Interviewer: What is the target?

Designer: It is a protein annotated as outer membrane protein assembly factor BamE, from Enterococcus casseliflavus, possibly just one domain of it.

Interviewer: And the site?

Designer: Our binder, a nanobody, starts out modelled against a target strand rich in hydrophobic side chains. Every structure and binding effect here is a computed estimate that only experiments could confirm.

Interviewer: The target sequence is: MPRRWNRTVTKDLLHQLQEGMSCDQVLEIMGGLPSWRLAILGVESNAWINQEGEAIIVTLSNRTVTGVTWHDQFSETEVK

The starting nanobody is: QVQLQESGGGLVQAGGSLRLSCTVSGRTSSVIFLGWFRQAAGKGREFVAAMFWPLGITYHTDSVKGRFTISKDSAKNTMYLQMNSLKPEDTAVYYCAHERGPYGDVDDLDDFNWGQGTQVTVSS

Folding the sequences together gives this model.
Amino acid sequence: MPRRWNRTVTKDLLHQLQEGMSCDQVLEIMGGLPSWRLAILGVESNAWINQEGEAIIVTLSNRTVTGVTWHDQFSETEVK
Amino acid sequence: QVQLQESGGGLVQAGGSLRLSCTVSGRTSSVIFLGWFRQAAGKGREFVAAMFWPLGITYHTDSVKGRFTISKDSAKNTMYLQMNSLKPEDTAVYYCAHERGPYGDVDDLDDFNWGQGTQVTVSS
């Protein structure tokens, strides 16, 4: 079952996410599981990606949000 | 349906440098994580460095920090590992890997699909 696409990835959702939130709070806001998740040395990167290539990336350490970023094809230039 | 091909391994003296390449083919748009692992003779395969491909965010294990640099050439669908100041303990087969499914952990080798590996040998 492909889980790479989330239907509702918007700037409105991005603005509801804050550092310090728990994993459960993030899942409640995002309305479901991320398209992609990878744990690297105790840091968890989670990406909700829609079919338009827009994404919210949430980084957690100790199950607590430490970073939230927006990504799309246009924003790749801004993130350099 | 993603294929990985490593190249660039070889024999080098301690203190030397090598650059490894991992070329990605097939469904390349589906790759989000691409990383390097290594396996020394008689040991388990361990995480070395990785890139969150869409944003170019990089990660390195402590033992290679400051010596190894990961980079990409998106036009060639190729990730590079520049290895400087090589030590005999860096001797291993180096593998390129991408996530098998949407969820993974670099300490869980079953979460990844692998290339065939390229041997790096560092003599003292």

Numbering runs sequentially along each chain. How do they meet?

Designer: The binder's CDR3 pairs backbone to backbone with target Arg37 and Ala39, while CDR1, CDR2 and framework Phe47 cover target Trp36, Leu38 and Ile40. Each trial is compared with the parent sequence, meaning the best design so far.

Interviewer: Take Phe33Ile/Gly104Ile. Binder Phe33, in CDR1, touches target Trp36, Leu38 and Ile40; Gly104, in CDR3, hydrogen-bonds to the backbone of Arg37 and Ala39. Does the modelled complex tighten or loosen?

Designer: It tightens, and both substitutions carry forward. Ile33 touches only target Trp36, while Ile104 keeps the backbone bonds and adds contact with Leu38. Isoleucine suits strand geometry, which may help, but neither change can be credited separately.

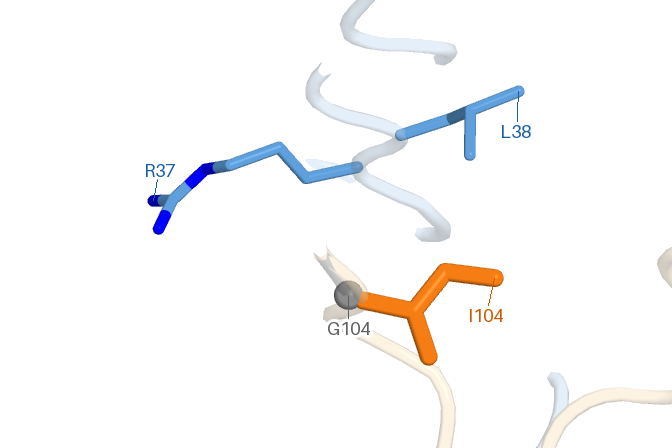
Gly104Ile beside target Arg37 and Leu38, with the old side chain gray, the new one orange and target residues blue. Throughout, dashed lines are the polar contacts of just the one model drawn; the text goes by what most predictions agree on, which may be fewer bonds.

Interviewer: Binder Pro102, in CDR3, shares a backbone hydrogen bond with target Arg37. Does predicted binding rise after Pro102Met?

Designer: No, it falls. Methionine keeps that bond and reaches target Met1 and Arg3, but binder Tyr103 loses its hydrogen bond to target Pro34. Proline's rigidity probably helps position its neighbor.

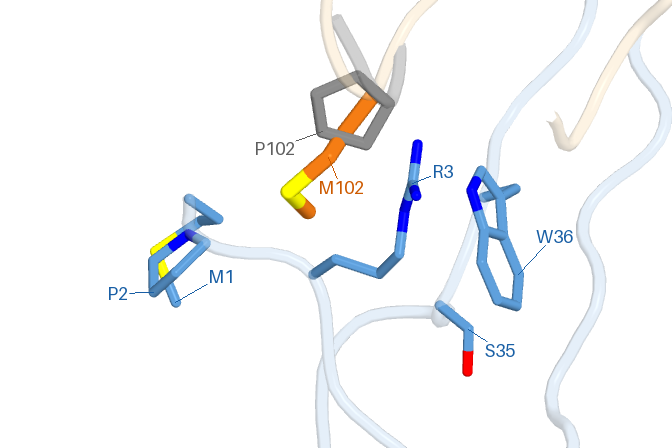
Pro102Met near target Met1, Arg3 and Trp36.

Interviewer: Binder Tyr59, in CDR2, meets target Leu38, Ile40 and Ser45. Val106, in CDR3, bonds to Ala39's backbone and touches Ile40. Does Tyr59Lys/Val106Lys gain or lose predicted affinity?

Designer: It loses a great deal, and the model cannot place the binder reliably. Two charges beside hydrophobic target Ile40 are plausibly costly, though either could be responsible.

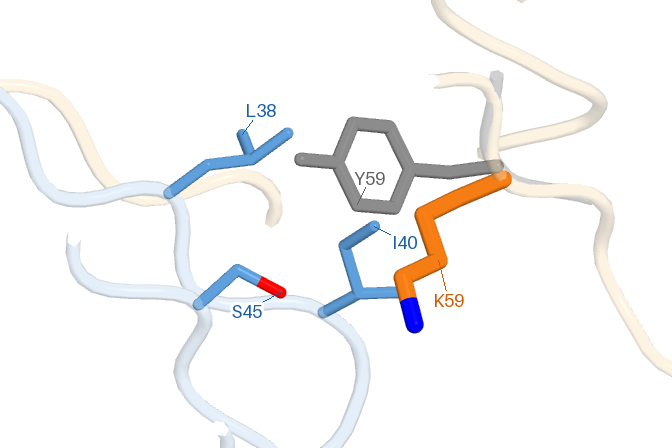
Tyr59Lys laid onto the earlier pose, with target Leu38, Ile40 and Ser45.

Interviewer: Binder Leu55, in CDR2, only grazes target Gly53, Ala55, His71 and Asp72. Does Leu55Arg outperform the parent sequence in the model?

Designer: It does, by a wide margin, and becomes the parent sequence. The pose shifts, and arginine hydrogen-bonds to the backbone of Lys80, the target's final residue. Binder Ile32 moves from target Trp36 to Glu76, Ile33 gains Leu38, and Phe47 gains Leu41. A long, positive hydrogen-bond donor seems well matched to this acidic end of the target.

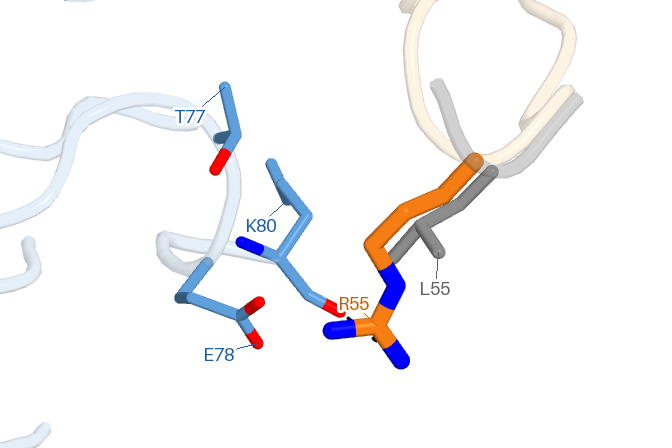
Leu55Arg with target Thr77, Glu78 and Lys80, the old binder laid onto the new pose.

Interviewer: Binder Arg55 has that bond, and Pro102 now touches target Trp36 while bonding to Arg37. How does Arg55Ser/Pro102Ser alter the computed interaction?

Designer: It is greatly diminished. Ser102 keeps proline's contacts, but Ser55 lies against target Phe74 in a shifted pose, and binder contacts with Glu76 and Thr77 go. I suspect the missing arginine, although this pair cannot establish that.

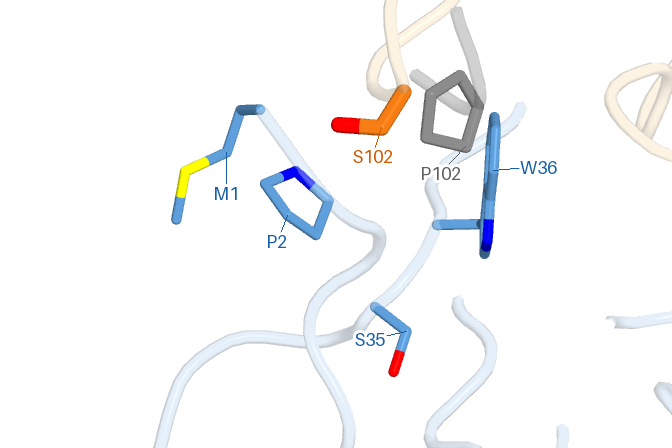
Pro102Ser near target Met1, Ser35 and Trp36.

Interviewer: Binder Ile32, in CDR1, rests against target Glu76. Does Ile32Lys tighten or loosen the modelled complex?

Designer: It loosens it considerably. Lysine forms a salt bridge with Glu76, yet binder Phe52 and Ile57 lose target Lys80. An exposed charge pair may not repay the cost of displacing water and disturbing nearby packing.

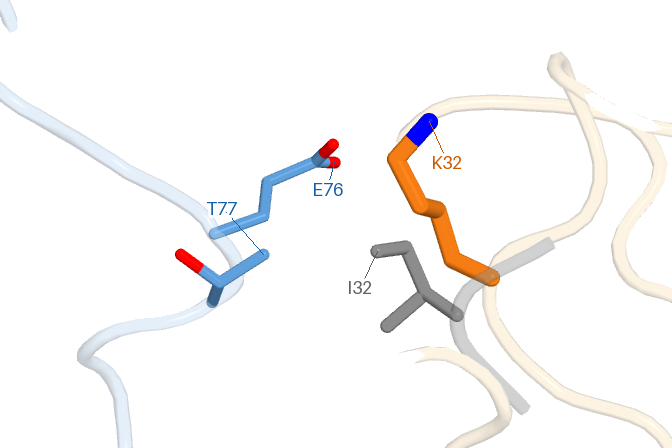
Ile32Lys beside target Glu76 and Thr77.

Interviewer: Binder Ile104 pairs with target Arg37 and Ala39 and touches Leu38. Does predicted binding rise after Ile104Tyr?

Designer: No, it falls steeply, and no dependable pose emerges. The ring may be too bulky for a place where the two backbones must come close.

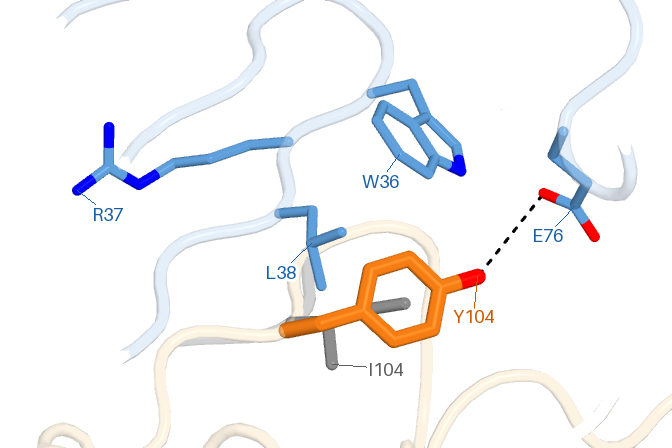
Ile104Tyr with target Trp36, Arg37, Leu38 and Glu76.

Interviewer: Binder Gly101, in CDR3, has no consistent target contact. Does Gly101Leu gain or lose predicted affinity?

Designer: It loses heavily, again without a trustworthy pose. Glycine permits backbone angles that other residues resist, so it may shape the loop for pairing.

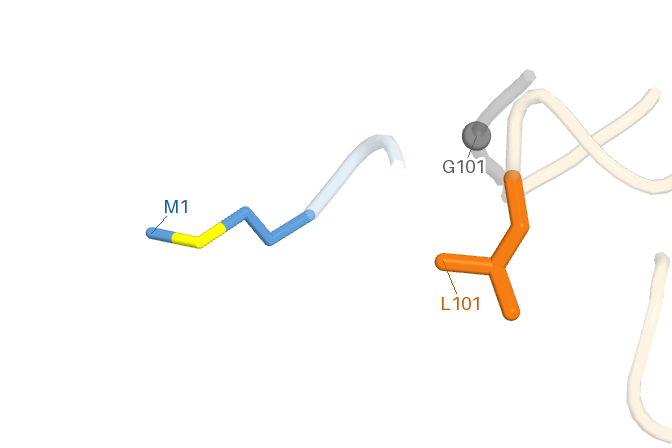
Gly101Leu near target Met1.

Interviewer: Return to binder Ile104, with its backbone bonds and its contact with target Leu38. Does Ile104Leu outperform the parent sequence in the model?

Designer: It underperforms badly. Leucine keeps those local contacts, but binder Phe52 and Arg55 both lose target Lys80. Isoleucine branches closer to the backbone, which may hold the strand better; the local contacts alone don't explain the loss.

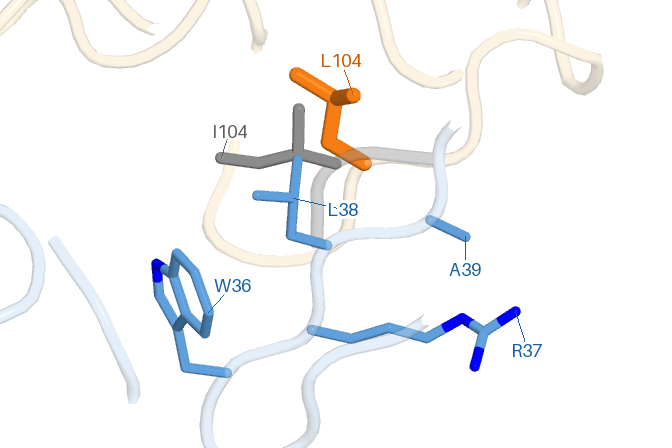
Ile104Leu beside target Trp36, Arg37, Leu38 and Ala39.

Interviewer: Binder Arg55 bonds to the backbone of target Lys80. How does Arg55Asp alter the computed interaction?

Designer: It is sharply diminished. The pose shifts, aspartate settles against target His71 and Phe74, and contacts with Glu76, Thr77 and Leu41 disappear. A short, negative side chain presumably cannot replace arginine's reach or its donor groups.

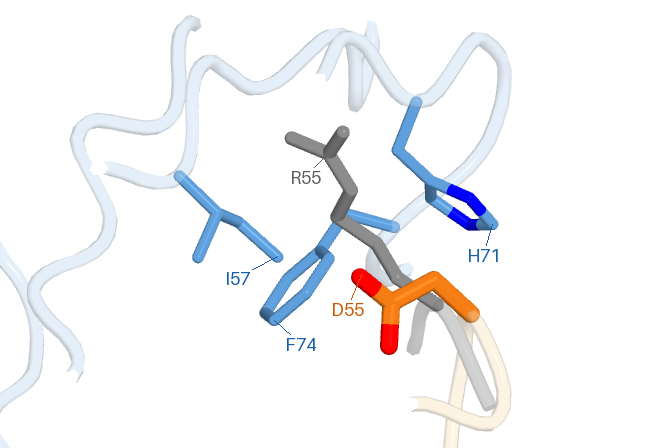
Arg55Asp with target Ile57, His71 and Phe74, the old binder laid onto the new pose.

Interviewer: Binder Ile33 touches target Leu38, and Pro54, in CDR2, touches Thr77. Does Ile33Val/Pro54Arg tighten or loosen the modelled complex?

Designer: It loosens it. Val33 makes no lasting contact. Arg54 still meets target Thr77, but binder Phe52 loses that residue and Arg55 loses its hydrogen bond. Either valine's shorter reach or a more flexible CDR2 could account for it.

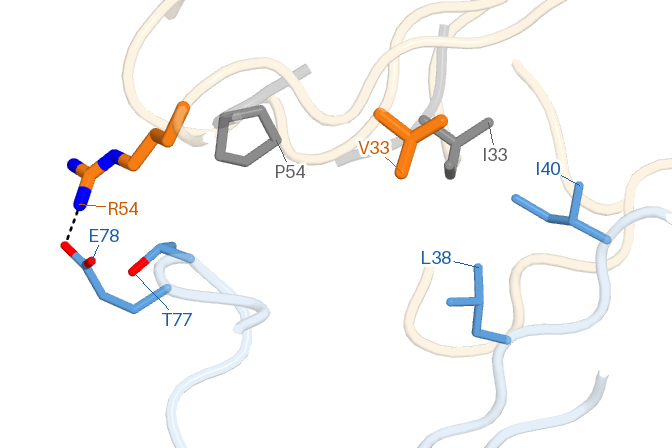
Ile33Val/Pro54Arg with target Leu38, Ile40, Thr77 and Glu78.

Interviewer: Binder Phe52, in CDR2, contacts target Leu38, Thr77 and Lys80. Does predicted binding rise after Phe52Ile?

Designer: No, it falls. Isoleucine only brushes Leu38, binder Ile33 loses that residue, and Arg55 trades its bond for contact with target Thr77. The broad ring apparently bridges the target's strand and its C-terminal end.

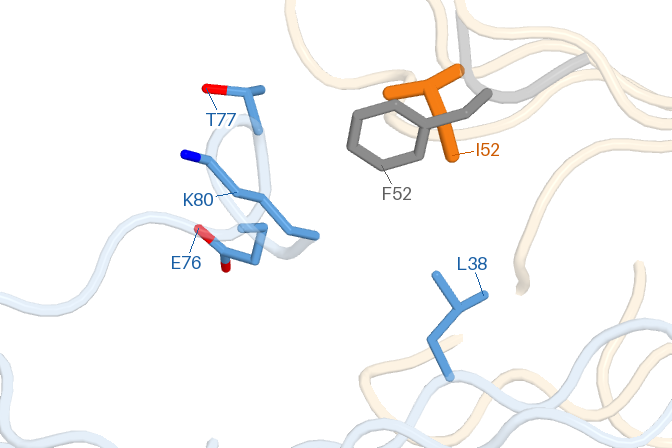
Phe52Ile among target Leu38, Glu76, Thr77 and Lys80.

Interviewer: Binder Tyr103, in CDR3, hydrogen-bonds to target Pro34's backbone and lies against Pro34, Trp36 and Arg37. Does Tyr103Phe gain or lose predicted affinity?

Designer: It loses a lot. The ring still meets target Pro34 and Trp36, plus Ser35, but the hydrogen bond goes, as do binder contacts with Lys80. Only a hydroxyl is removed, suggesting that it helps fix the binder's orientation.

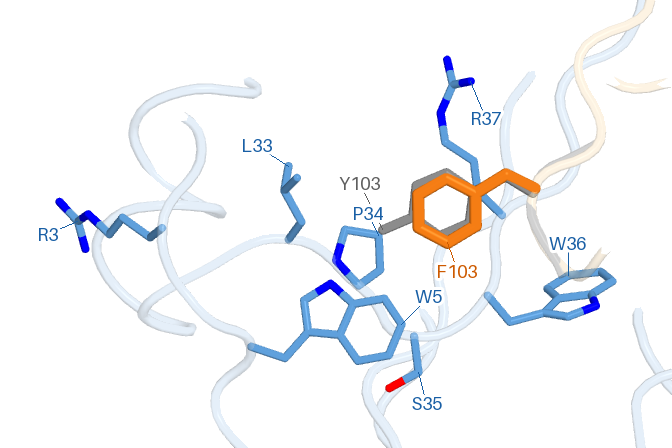
Tyr103Phe beside target Pro34, Ser35, Trp36 and Arg37.

Interviewer: At that same tyrosine, does Tyr103Arg outperform the parent sequence in the model?

Designer: It falls far short. The pose shifts, arginine merely skims target Trp5, and binder Pro102 loses Trp36. Hydrogen-bonding ability seems insufficient without the ring to position it, and target Arg37 may repel the charge.

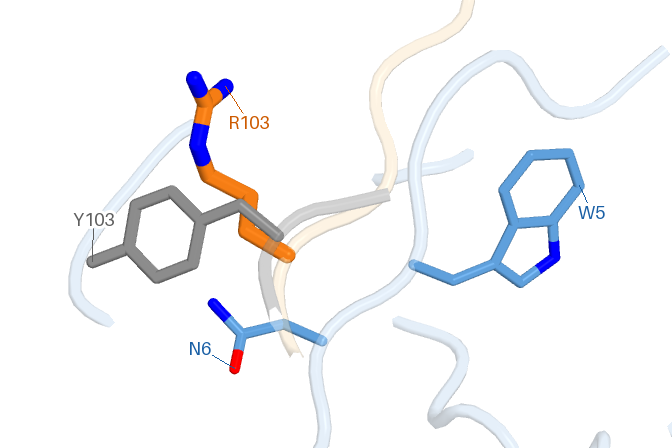
Tyr103Arg near target Trp5 and Asn6, the old binder laid onto the new pose.

Interviewer: How does Arg55Ser alone, replacing the binder residue bonded to target Lys80, alter the computed interaction?

Designer: It is greatly diminished. Serine again lies against target Phe74 in a shifted pose, and binder Ile32 returns from Glu76 to Trp36. So this substitution suffices for a large loss without Pro102Ser. Leucine, aspartate and serine all seem to lack arginine's long polar reach.

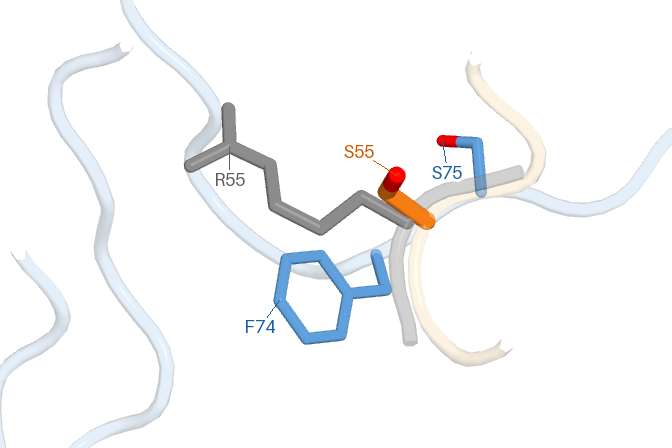
Arg55Ser near target Phe74 and Ser75, the old binder laid onto the new pose.

Interviewer: Back to binder Ile32, against target Glu76. Does Ile32Pro tighten or loosen the modelled complex?

Designer: It loosens it markedly. Proline still touches Glu76, but the pose shifts, binder Ile33 loses target Leu38, and Phe52 and Arg55 lose Lys80. Taken with lysine, this suggests isoleucine's shape supports the surrounding packing.

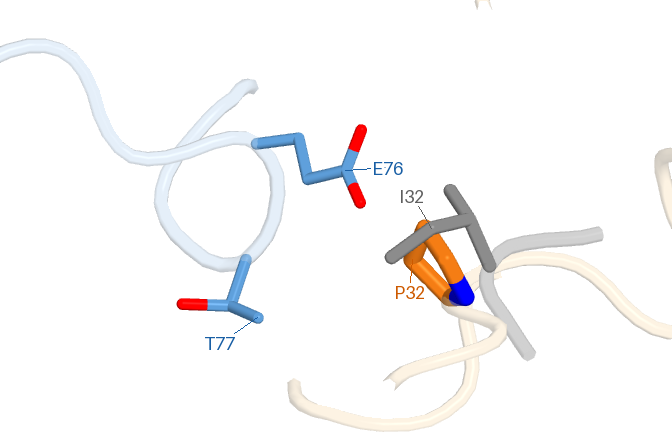
Ile32Pro beside target Glu76 and Thr77.

Interviewer: Binder Gly101 has no regular partner on the target. Does predicted binding rise after Gly101Tyr?

Designer: No, it drops a long way. Tyrosine reaches target Arg3, but binder Phe52, Arg55 and Ile57 all lose Lys80. As with leucine, a bulky side chain probably distorts CDR3.

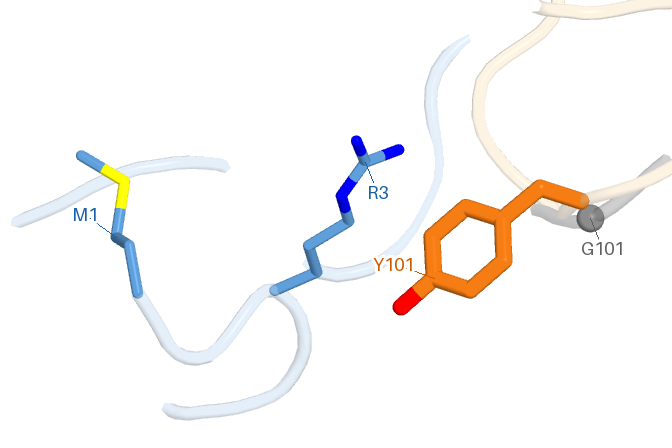
Gly101Tyr near target Met1 and Arg3.

Interviewer: Binder Ile33 sits against target Leu38. Does Ile33Leu gain or lose predicted affinity?

Designer: It gains, and becomes the parent sequence. Leucine contacts target Ile40 instead, although binder Phe52 and Ile57 lose Lys80. Its branching may fit this hydrophobic patch better, but the contacts don't fully explain the gain.

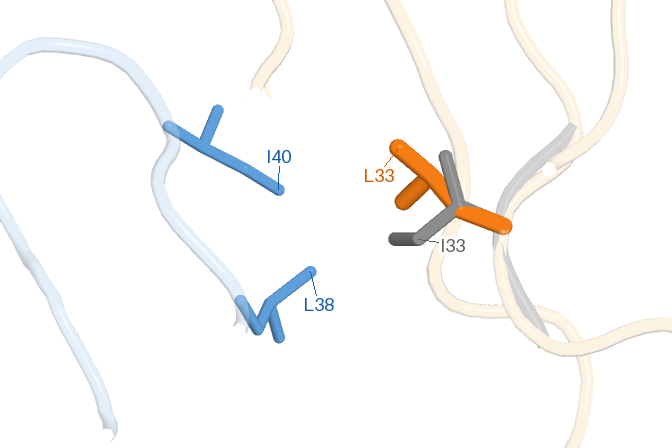
Ile33Leu with target Leu38 and Ile40.

Interviewer: Binder Tyr59 touches target Ile40, and Tyr103 still bonds to Pro34 and lies against Trp36 and Arg37. Does Tyr59Trp/Tyr103Gly outperform the parent sequence in the model?

Designer: It underperforms. Trp59 covers target Ile40 and Leu41, while Gly103 hardly reaches Arg37. Losing Tyr103 is the likelier cause, given the earlier substitutions there, but tryptophan's own effect is unknown.

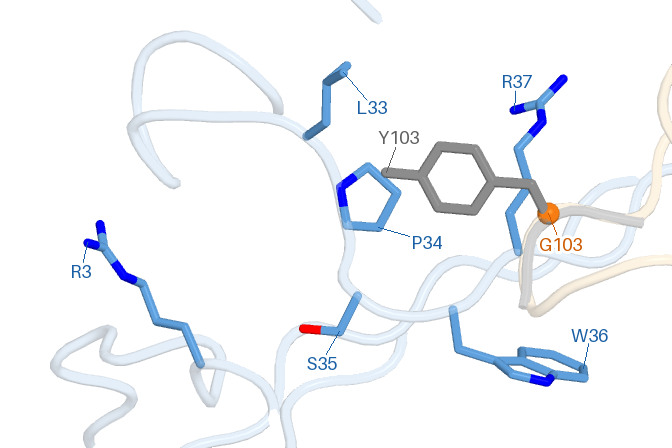
Tyr103Gly beside target Pro34, Trp36 and Arg37.

Interviewer: Which design comes out best overall?

Designer: The one carrying Phe33Leu/Leu55Arg/Gly104Ile. It is predicted to bind far better than the start, with a confidently modelled interface. There, binder Arg55 bonds to the backbone of target Val79, and Asp105 forms a salt bridge with target Arg37.

Its sequence is: QVQLQESGGGLVQAGGSLRLSCTVSGRTSSVILLGWFRQAAGKGREFVAAMFWPRGITYHTDSVKGRFTISKDSAKNTMYLQMNSLKPEDTAVYYCAHERGPYIDVDDLDDFNWGQGTQVTVSS

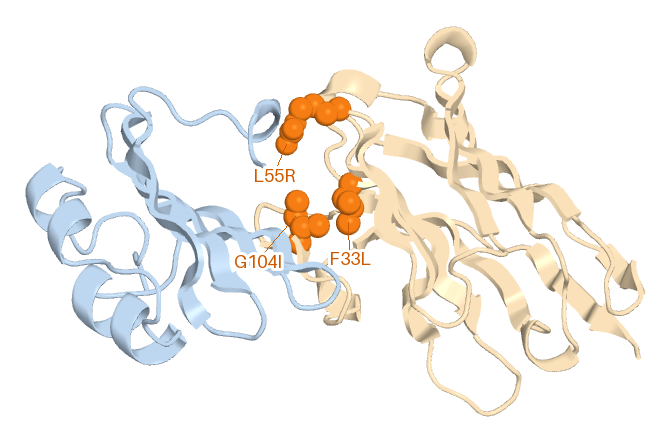
The whole final complex, target pale blue and binder pale orange, with side chains that differ from the start as orange spheres.

Interviewer: So what does this target want from a binder?

Designer: The predictions favor a CDR3 that pairs with the backbone of target Arg37 and Ala39, with glycine at binder position 101, proline at 102, isoleucine at 104, and tyrosine at 103 offering both ring and hydroxyl to target Pro34. Over target Leu38 and Ile40 they favor hydrophobic cover from binder Leu33 and Phe52, alongside the retained Phe47, Tyr59 and Val106. At the target's C-terminal end they favor binder Ile32 against Glu76 and a long, positive Arg55 reaching the backbone.

They disfavor bulk at binder position 101, leucine or tyrosine at 104, short side chains at 55, and paired lysines beside target Ile40. They also warn against chasing a new contact, even a salt bridge, at the expense of the fit across the whole site.